# Shaping a nanobody against a VapC family toxin

Target, a bacterial VapC family toxin from a type II toxin-antitoxin system: MNRVVLLDTGIIGLITNPKRAPESLACNCWLQTLIKAGIRVILPEIADYEVRRELLRANKIKGIKRLDELANSIEYLAITTDAMRKAALFWAQARQQGQII

Starting binder, a nanobody (VHH) of 126 residues: QVQLQESGGGLVQAGGSLRLSCAASGRTYGLAFSGWYRQAPGKEREFVATIFLFDMTNYADSVKGRFTISRDNAKNTVYLQMNSLKPEDTAVYYCAAGRRRKGGRGLPSEESFDYWGQGTQVTVSS

Computed backbone of the complex, before any changes:
């Protein structure tokens, strides 16, 4: 199965939340399932930036640490013209194939 | 630079337990994952356990249910609790740590680890 999952800011926000709210726990379990299955999970730099600026604004030190851990642990799509075009393609392919979450 | 120091190895009877520790020192910030490997005489080094993103764990089939990897990030220390030890578990156990997973998909592989300890001997007698 050649699935690609591109993380958006909402999902990243849940994943980086150090509190054990049910939604965050469920999202983390989902992420672990994808990784253990060898599915290509991608963190776009633009989504990193958007979440990071909010975490910094709100002084969320633990959230920043979790975001750094995520960025070091999964595939990272840096901001370039080619990268932004690839992100758009991955997004469109996921919608066409019904890839979720 | 990161230095890894294993401790807790030794001689134990079959069925017994040991707890290995791996203390990291030096530039430890940014270490993202850790693992344990082992090498018996005349054999290739083999995977034992990893602890990865958000304390996700993975184990070799030969140790599942008997070994538990854990970590205390405040102490920069990784542990391997080894229960129900068998003579087949006799080996030099190596602690390993890494900053970034190579390839970017799946669980960390041996190539992902940047730093390795000197190893600690575990001997399980029958």
């Amino acid at each position: 199965m050649n699935r690609v999952v591109l993380l958006d800011t909402g999902i990243i926000g849940l994943i980086t939340n150090p509190k054990r709210a049910p939604e965050s726990l469920a999202c983390n379990c989902w992420l672990q399932t994808l990784i253990k299955a060898g599915i290509r999970v991608i963190l776009p730099e633009i989504a990193d930036y958007e979440v990071r600026r909010e975490l910094l604004r709100a002084n969320k030190i633990k959230g920043i640490k979790r975001l750094d851990e995520l960025a070091n642990s999964i595939e990272y799509l840096a901001i370039t013209t080619d990268a932004m075009r690839k992100a758009a393609l991955f997004w469109a392919q996921a919608r066409q194939q019904g890839q979720i979450i | 630079q990161v230095q890894l120091q294993e401790s807790g190895g030794g001689l134990v009877q079959a069925g017994g337990s040991l707890r290995l520790s791996c203390a990291a020192s030096g530039r430890t910030y940014g270490l993202a994952f850790s693992g344990w490997y082992r090498q018996a005489p005349g054999k290739e080094r083999e995977f034992v356990a990893t602890i990865f993103l958000f304390d996700m764990t993975n184990y070799a089939d030969s140790v599942k249910g008997r070994f538990t990897i854990s970590r205390d990030n405040a102490k920069n220390t990784v542990y391997l609790q080894m229960n129900s030890l068998k003579p087949e578990d006799t080996a030099v156990y190596y602690c390993a740590a890494g900053r970034r997973r190579k390839g970017g998909r799946g669980l960390p592989s041996e190539e992902s680890f940047d730093y390795w300890g000197q190893g600690t001997q575990v001997t399980v007698s029958s």

The site is mostly helical. One stretch of the target supplies L31, Q32, I35 and K36, and another runs from R66 through E69, L70, N72 and S73 to E75. The nanobody's CDR2 loop spans both with F52, L53, F54, M56 and T57. Its CDR3 loop meets target K36 and the region around N72, and its framework residue R71 forms a salt bridge with target E69.

All structures and binding outcomes here are computed, not measured. Numbering is sequential along each chain and follows no antibody scheme. Each variant is made from the best design so far and compared with it.

## 1. A32K

What does A32K do to binding? It is predicted to impair binding severely. In CDR1, A32 only grazes target N72 and S73. With lysine there, the nanobody has no reliable modelled placement, so contacts cannot explain the loss. The starting design stays.

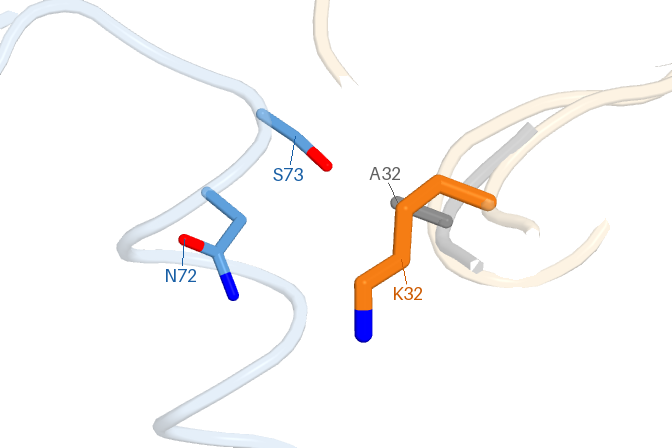
A32K beside target N72 and S73, with the old side chain in gray, the new one in orange and target residues in blue. These views use one predicted model apiece and draw its polar contacts as dashes; the description keeps to bonds found in a majority of the models.

## 2. F52Y

Is F52Y enhancing, neutral or detrimental for affinity? Detrimental, by prediction. F52 in CDR2 rests against target I35 and S73, while tyrosine keeps only the I35 contact. The added hydroxyl may be hard to accommodate without shifting the ring away from S73. F52 is kept.

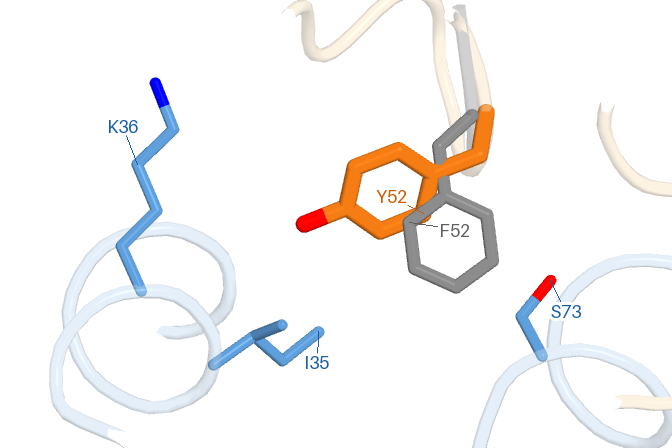
F52Y with target I35, K36 and S73.

## 3. L53D

In which direction does L53D push binding? Sharply downward, in the model. L53 in CDR2 nestles against target E69, L70 and S73, and the aspartate variant cannot be placed with confidence. A likely reason is that it removes a hydrophobic partner for L70 and puts a negative charge beside E69. Leucine stays.

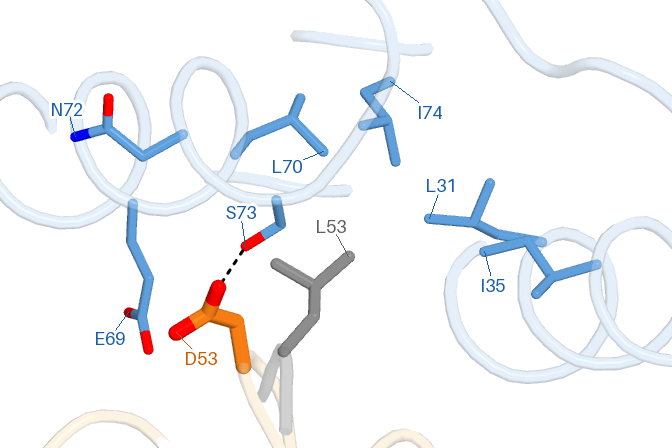
L53D among target residues including E69, L70 and S73.

## 4. R100K

Is binding worse or better with R100K? Neither; predicted binding is about the same. R100 in CDR3 lies against target N72 and hydrogen-bonds to it and to the backbone of target A71. Lysine only brushes those residues and target Y76, which suggests that the arginine's hydrogen bonds add little net benefit. R100 is retained.

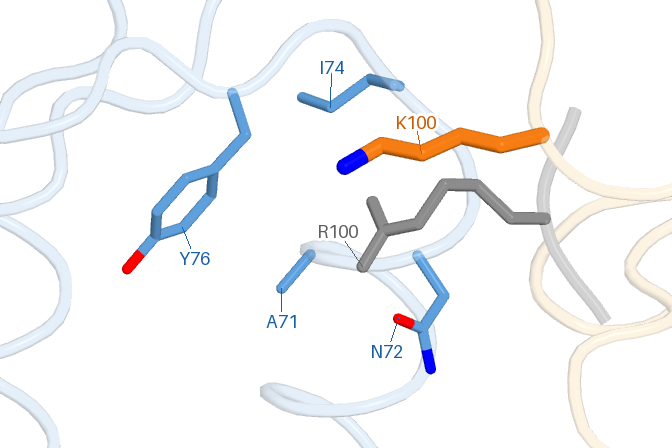
R100K near target A71, N72 and Y76.

## 5. A32Y

Should A32Y go into affinity maturation? Yes; it is predicted to boost binding. Where alanine scarcely reaches target N72 and S73, tyrosine lies against E69 and N72. Its broad ring probably covers a part of the helix that a methyl group leaves open. This variant becomes the best design so far, and Y32 is carried forward.

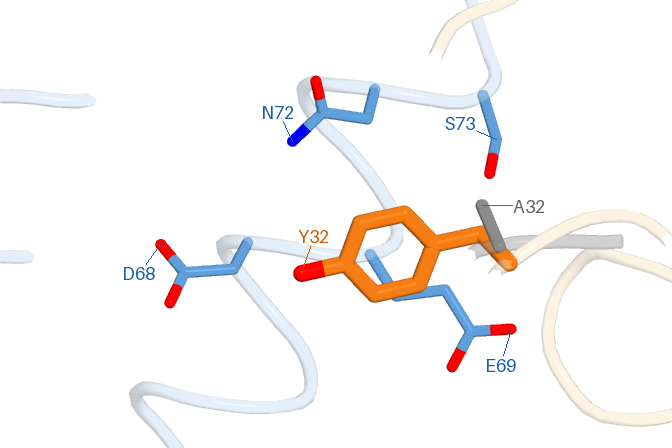
A32Y with target D68, E69, N72 and S73.

## 6. Y32R

What would you expect Y32R to do to binding strength? Probably weaken it, according to the model. Arginine keeps the contact with target N72 but gives up E69, and binder F54 loses its backbone hydrogen bond to E69. A positive charge might seem suited to this acidic neighborhood, but no salt bridge from position 32 appears. Y32 stays.

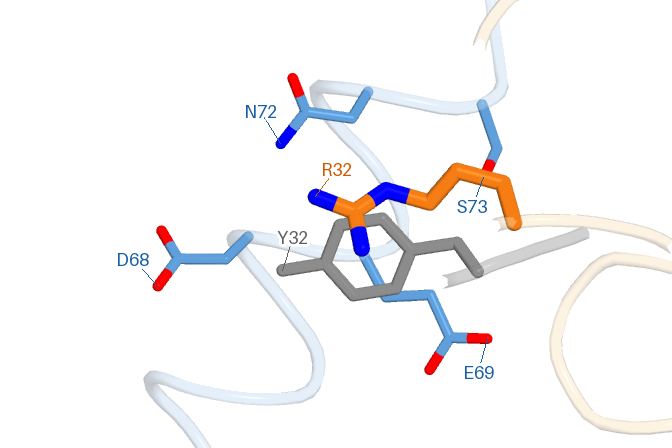
Y32R beside target E69 and N72.

## 7. Y32T

What does Y32T do to binding? It impairs predicted binding. Threonine only skims target N72 and S73, much as the original alanine does. Its short, branched side chain seems unable to span the gap to E69 and N72 that the ring fills, so tyrosine is kept.

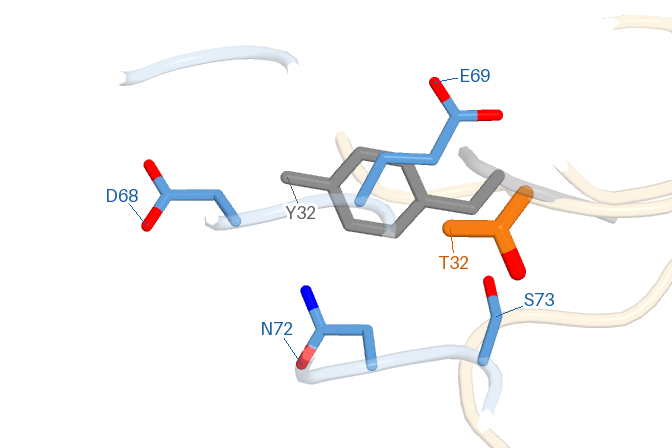
Y32T with target E69, N72 and S73.

## 8. Y32L

How would you classify the effect of Y32L on affinity? It is computed to be detrimental. Leucine still meets target N72 but no longer E69, which also loses its hydrogen bond with the binder's F54 backbone and its salt bridge with binder R71. Hydrophobic bulk alone appears insufficient, and the ring may help hold the wider arrangement around E69. Y32 remains.

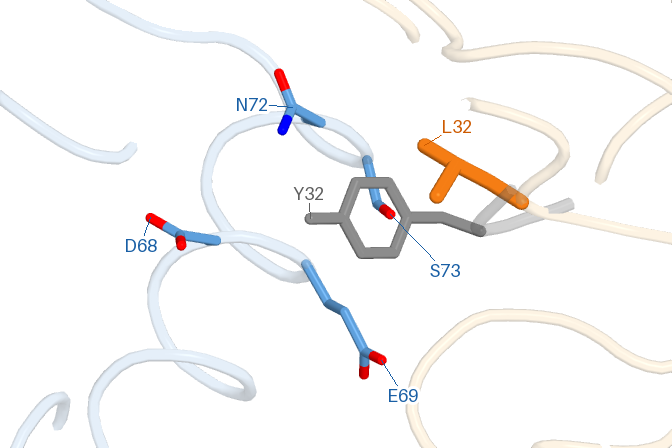
Y32L near target D68, E69 and N72.

## 9. L53V

Which way does L53V move binding? Hardly anywhere; the prediction stays about level. Valine touches the same target residues as leucine: E69, L70 and S73. Set beside the aspartate result, this suggests that nonpolar character matters more here than leucine's exact length. With no clear gain, L53 stays.

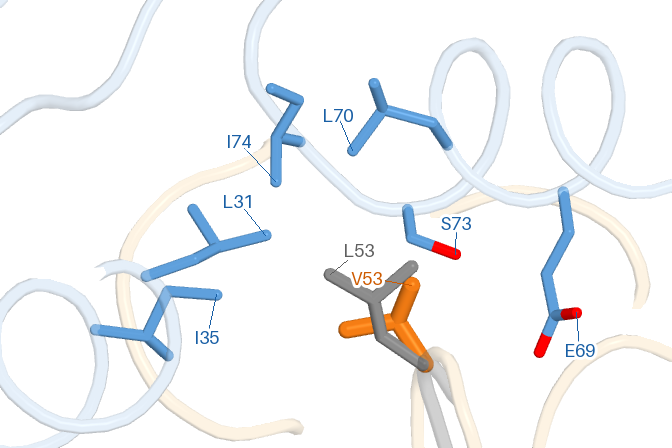
L53V with target E69, L70 and S73.

## 10. T57D

Is binding worse or better with T57D? Far worse, by prediction. T57 in CDR2 hydrogen-bonds through its backbone to target K36, and the aspartate variant finds no dependable position on the target. A backbone bond could in principle survive a side-chain replacement, so the contacts do not explain this result. Threonine may support the loop's shape, and it is kept.

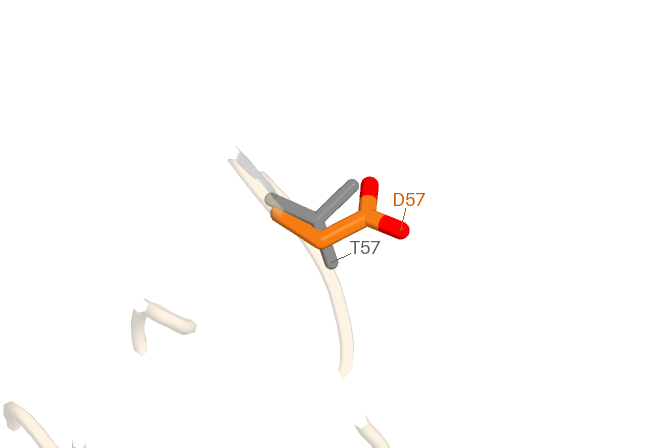
T57D laid onto the earlier design's pose, with no target residue close enough to be drawn.

## 11. Y32G

Does Y32G belong in affinity maturation? No; it is expected to undermine binding badly. The ring's contacts with target E69 and N72 give way to a faint touch on S73. Glycine may also loosen CDR1 by freeing its backbone. Binder R105 no longer sits near the like-charged target R40, but any relief from that does not compensate. Y32 stays.

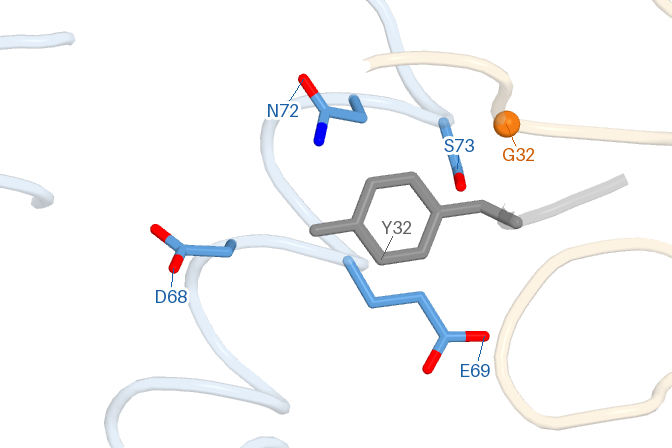
Y32G beside target E69, N72 and S73.

## 12. R101L

What, if anything, would R101L do to binding strength? Probably very little, as modelled. Both residues at this CDR3 position touch target S73 and form a backbone-to-backbone hydrogen bond with N72. Leucine adds contact with target I74, while binder L107 shifts from target K36 to I35. The position seems to work largely through its backbone, with little need for the charge. R101 is retained.

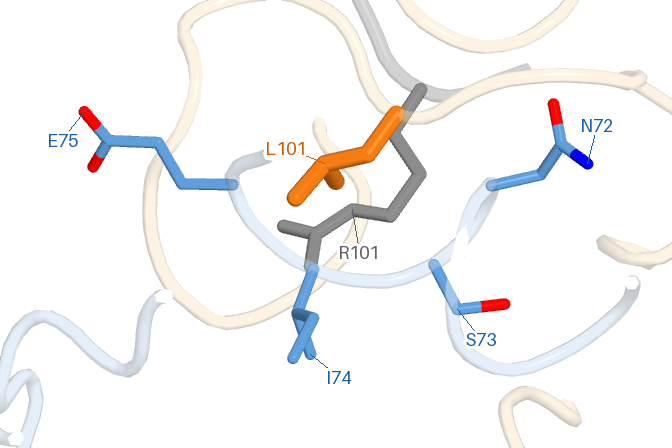
R101L along target N72, S73, I74 and E75.

## 13. L107K

How does L107K affect binding? It greatly impairs predicted binding. L107 in CDR3 leans on target K36, and the lysine variant yields no trustworthy complex. Leucine can lie along the hydrocarbon stem of K36, whereas a second lysine would plausibly bring positive charges together. L107 is kept.

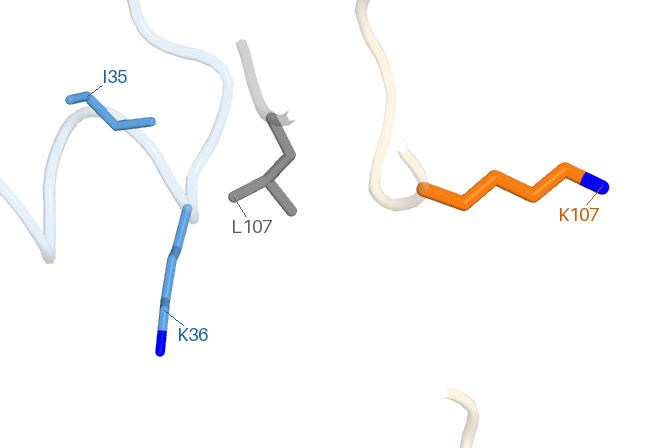
L107K laid onto the earlier design's pose, with target I35 and K36.

## 14. Y32S

Is Y32S enhancing, neutral or detrimental? Detrimental to computed affinity. Serine gains a hydrogen bond to target N72, and binder R105 is no longer close to the positive target R40. However, the ring's packing against E69 and N72 is gone, and a small polar contact apparently cannot replace it. Tyrosine stays.

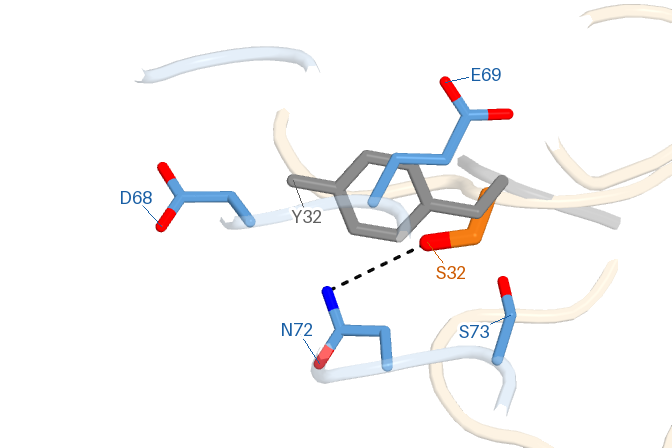
Y32S with target D68, E69, N72 and S73.

## 15. M56D

In which direction does M56D push binding? Steeply downward, by prediction. M56 in CDR2 stretches across target Q32, I35 and K36. With aspartate, the model settles on no convincing arrangement. Although K36 offers an opposite charge, a carboxylate is probably a poor substitute for methionine's flexible, nonpolar surface beside I35. M56 remains.

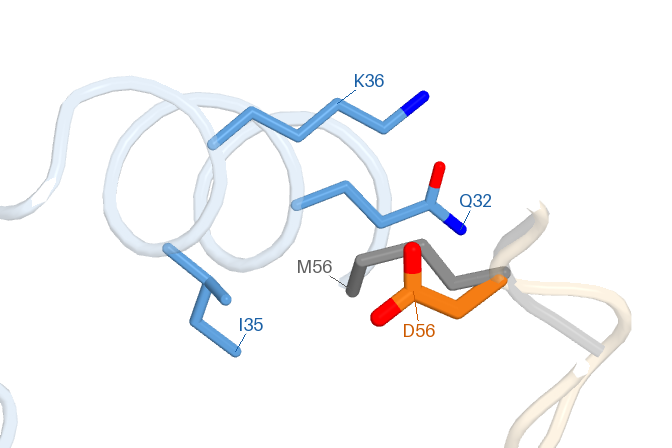
M56D laid onto the earlier design's pose, with target Q32, I35 and K36.

## 16. L53W

Is binding worse or better with L53W? Worse, in the model. Tryptophan keeps target E69 and S73 and reaches I35 and I74, but loses L70. Elsewhere, binder R101 gains contact with target I74, and binder L107 with target I35. Touching more of the target does not ensure a better fit: the large ring may be unable to sit by L70 as leucine and valine do. L53 stays.

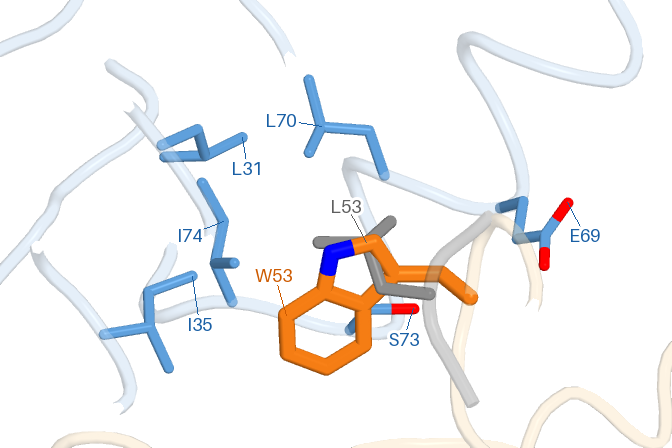
L53W among target I35, E69, L70, S73 and I74.

## 17. M56E

Should M56E go into affinity maturation? No; it is predicted to undermine binding severely. Methionine lies over target Q32, I35 and K36, while the glutamate variant has no reliable placement. Glutamate is closer to methionine in length than aspartate is, so charge and lost nonpolar surface are likelier causes than reach. M56 is kept.

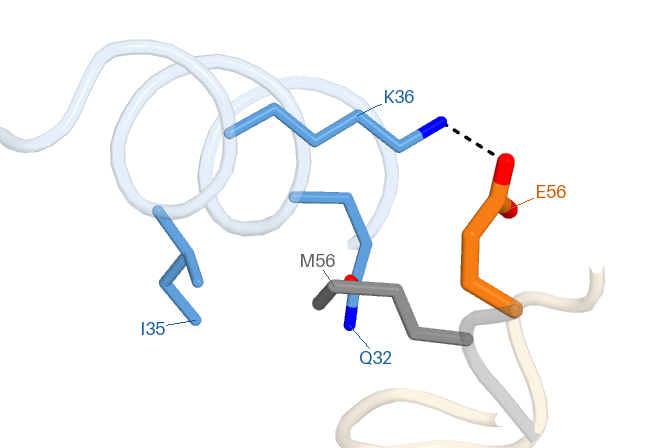
M56E with target Q32, I35 and K36.

## 18. G106S

What would you expect G106S to do to binding strength? Probably strengthen it, the prediction says. G106 in CDR3 hardly meets target I35, whereas serine sits against it. Binder R100 and R101 gain contact with target N72 and I74 respectively, and binder L53 trades its packing against target E69 for a backbone hydrogen bond to it. Binder L107 leaves target K36, and binder R105 is no longer near target R40. The gain may come from the new I35 contact, a less flexible loop or these wider shifts. S106 is carried forward.

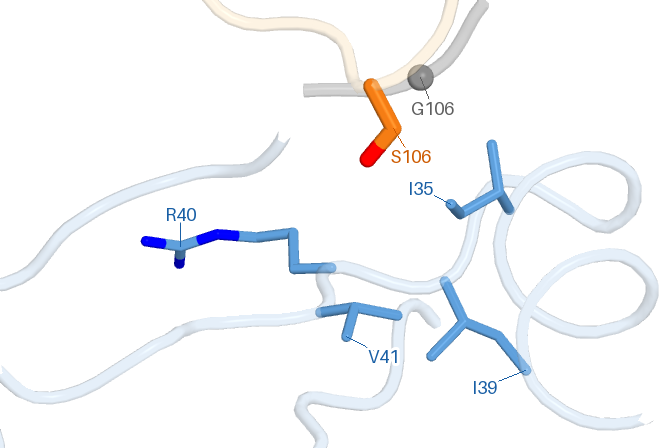
G106S near target I35, I39, R40 and V41.

## The resulting design

The best design overall combines A32Y and G106S: QVQLQESGGGLVQAGGSLRLSCAASGRTYGLYFSGWYRQAPGKEREFVATIFLFDMTNYADSVKGRFTISRDNAKNTVYLQMNSLKPEDTAVYYCAAGRRRKGGRSLPSEESFDYWGQGTQVTVSS

Its predicted binding is far better than that of the starting nanobody, and its interface is modelled with moderate confidence.

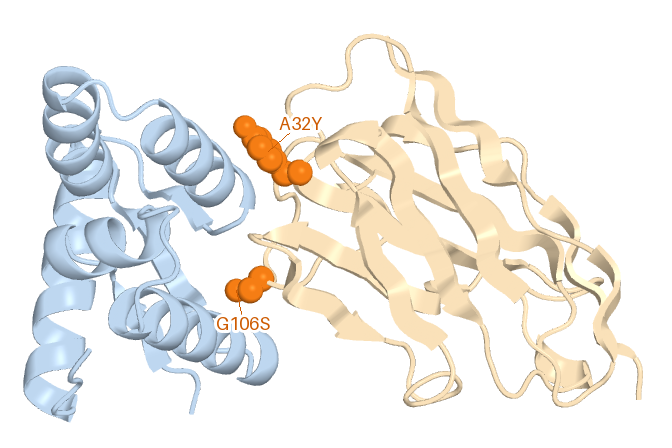
The whole final complex, with the target in pale blue, the binder in pale orange and the side chains that differ from the start as orange spheres.

## What this target wants from a binder

The predictions favor well-fitted, uncharged side chains over two patches of the target, one around I35 and K36 and the other from E69 to S73. At binder position 32 they favor tyrosine, whose ring covers target E69 and N72 and outperforms every small, aliphatic or basic alternative tried.

In CDR2, they favor a medium-sized aliphatic residue at 53, either leucine or valine, with methionine at 56 and threonine at 57. Phenylalanine is preferred to tyrosine at 52, although that comparison comes from the starting design and F52 is not among the final contacts. Binder F54 and R71 both engage target E69 in the final model, but neither is tested by replacement.

In CDR3, the predictions favor serine over glycine at 106 and leucine over lysine at 107, and both end up against target I35. Positions 100 and 101 look more tolerant, accepting lysine and leucine respectively.

Above all, the predictions argue against adding charge at the close-fitting positions: aspartate at 53, either acid at 56, or lysine at 32 or 107. They also disfavor aspartate at 57, glycine at 32 and tryptophan at 53. An opposite charge nearby on the target is not enough reason to give up a side chain that already fits.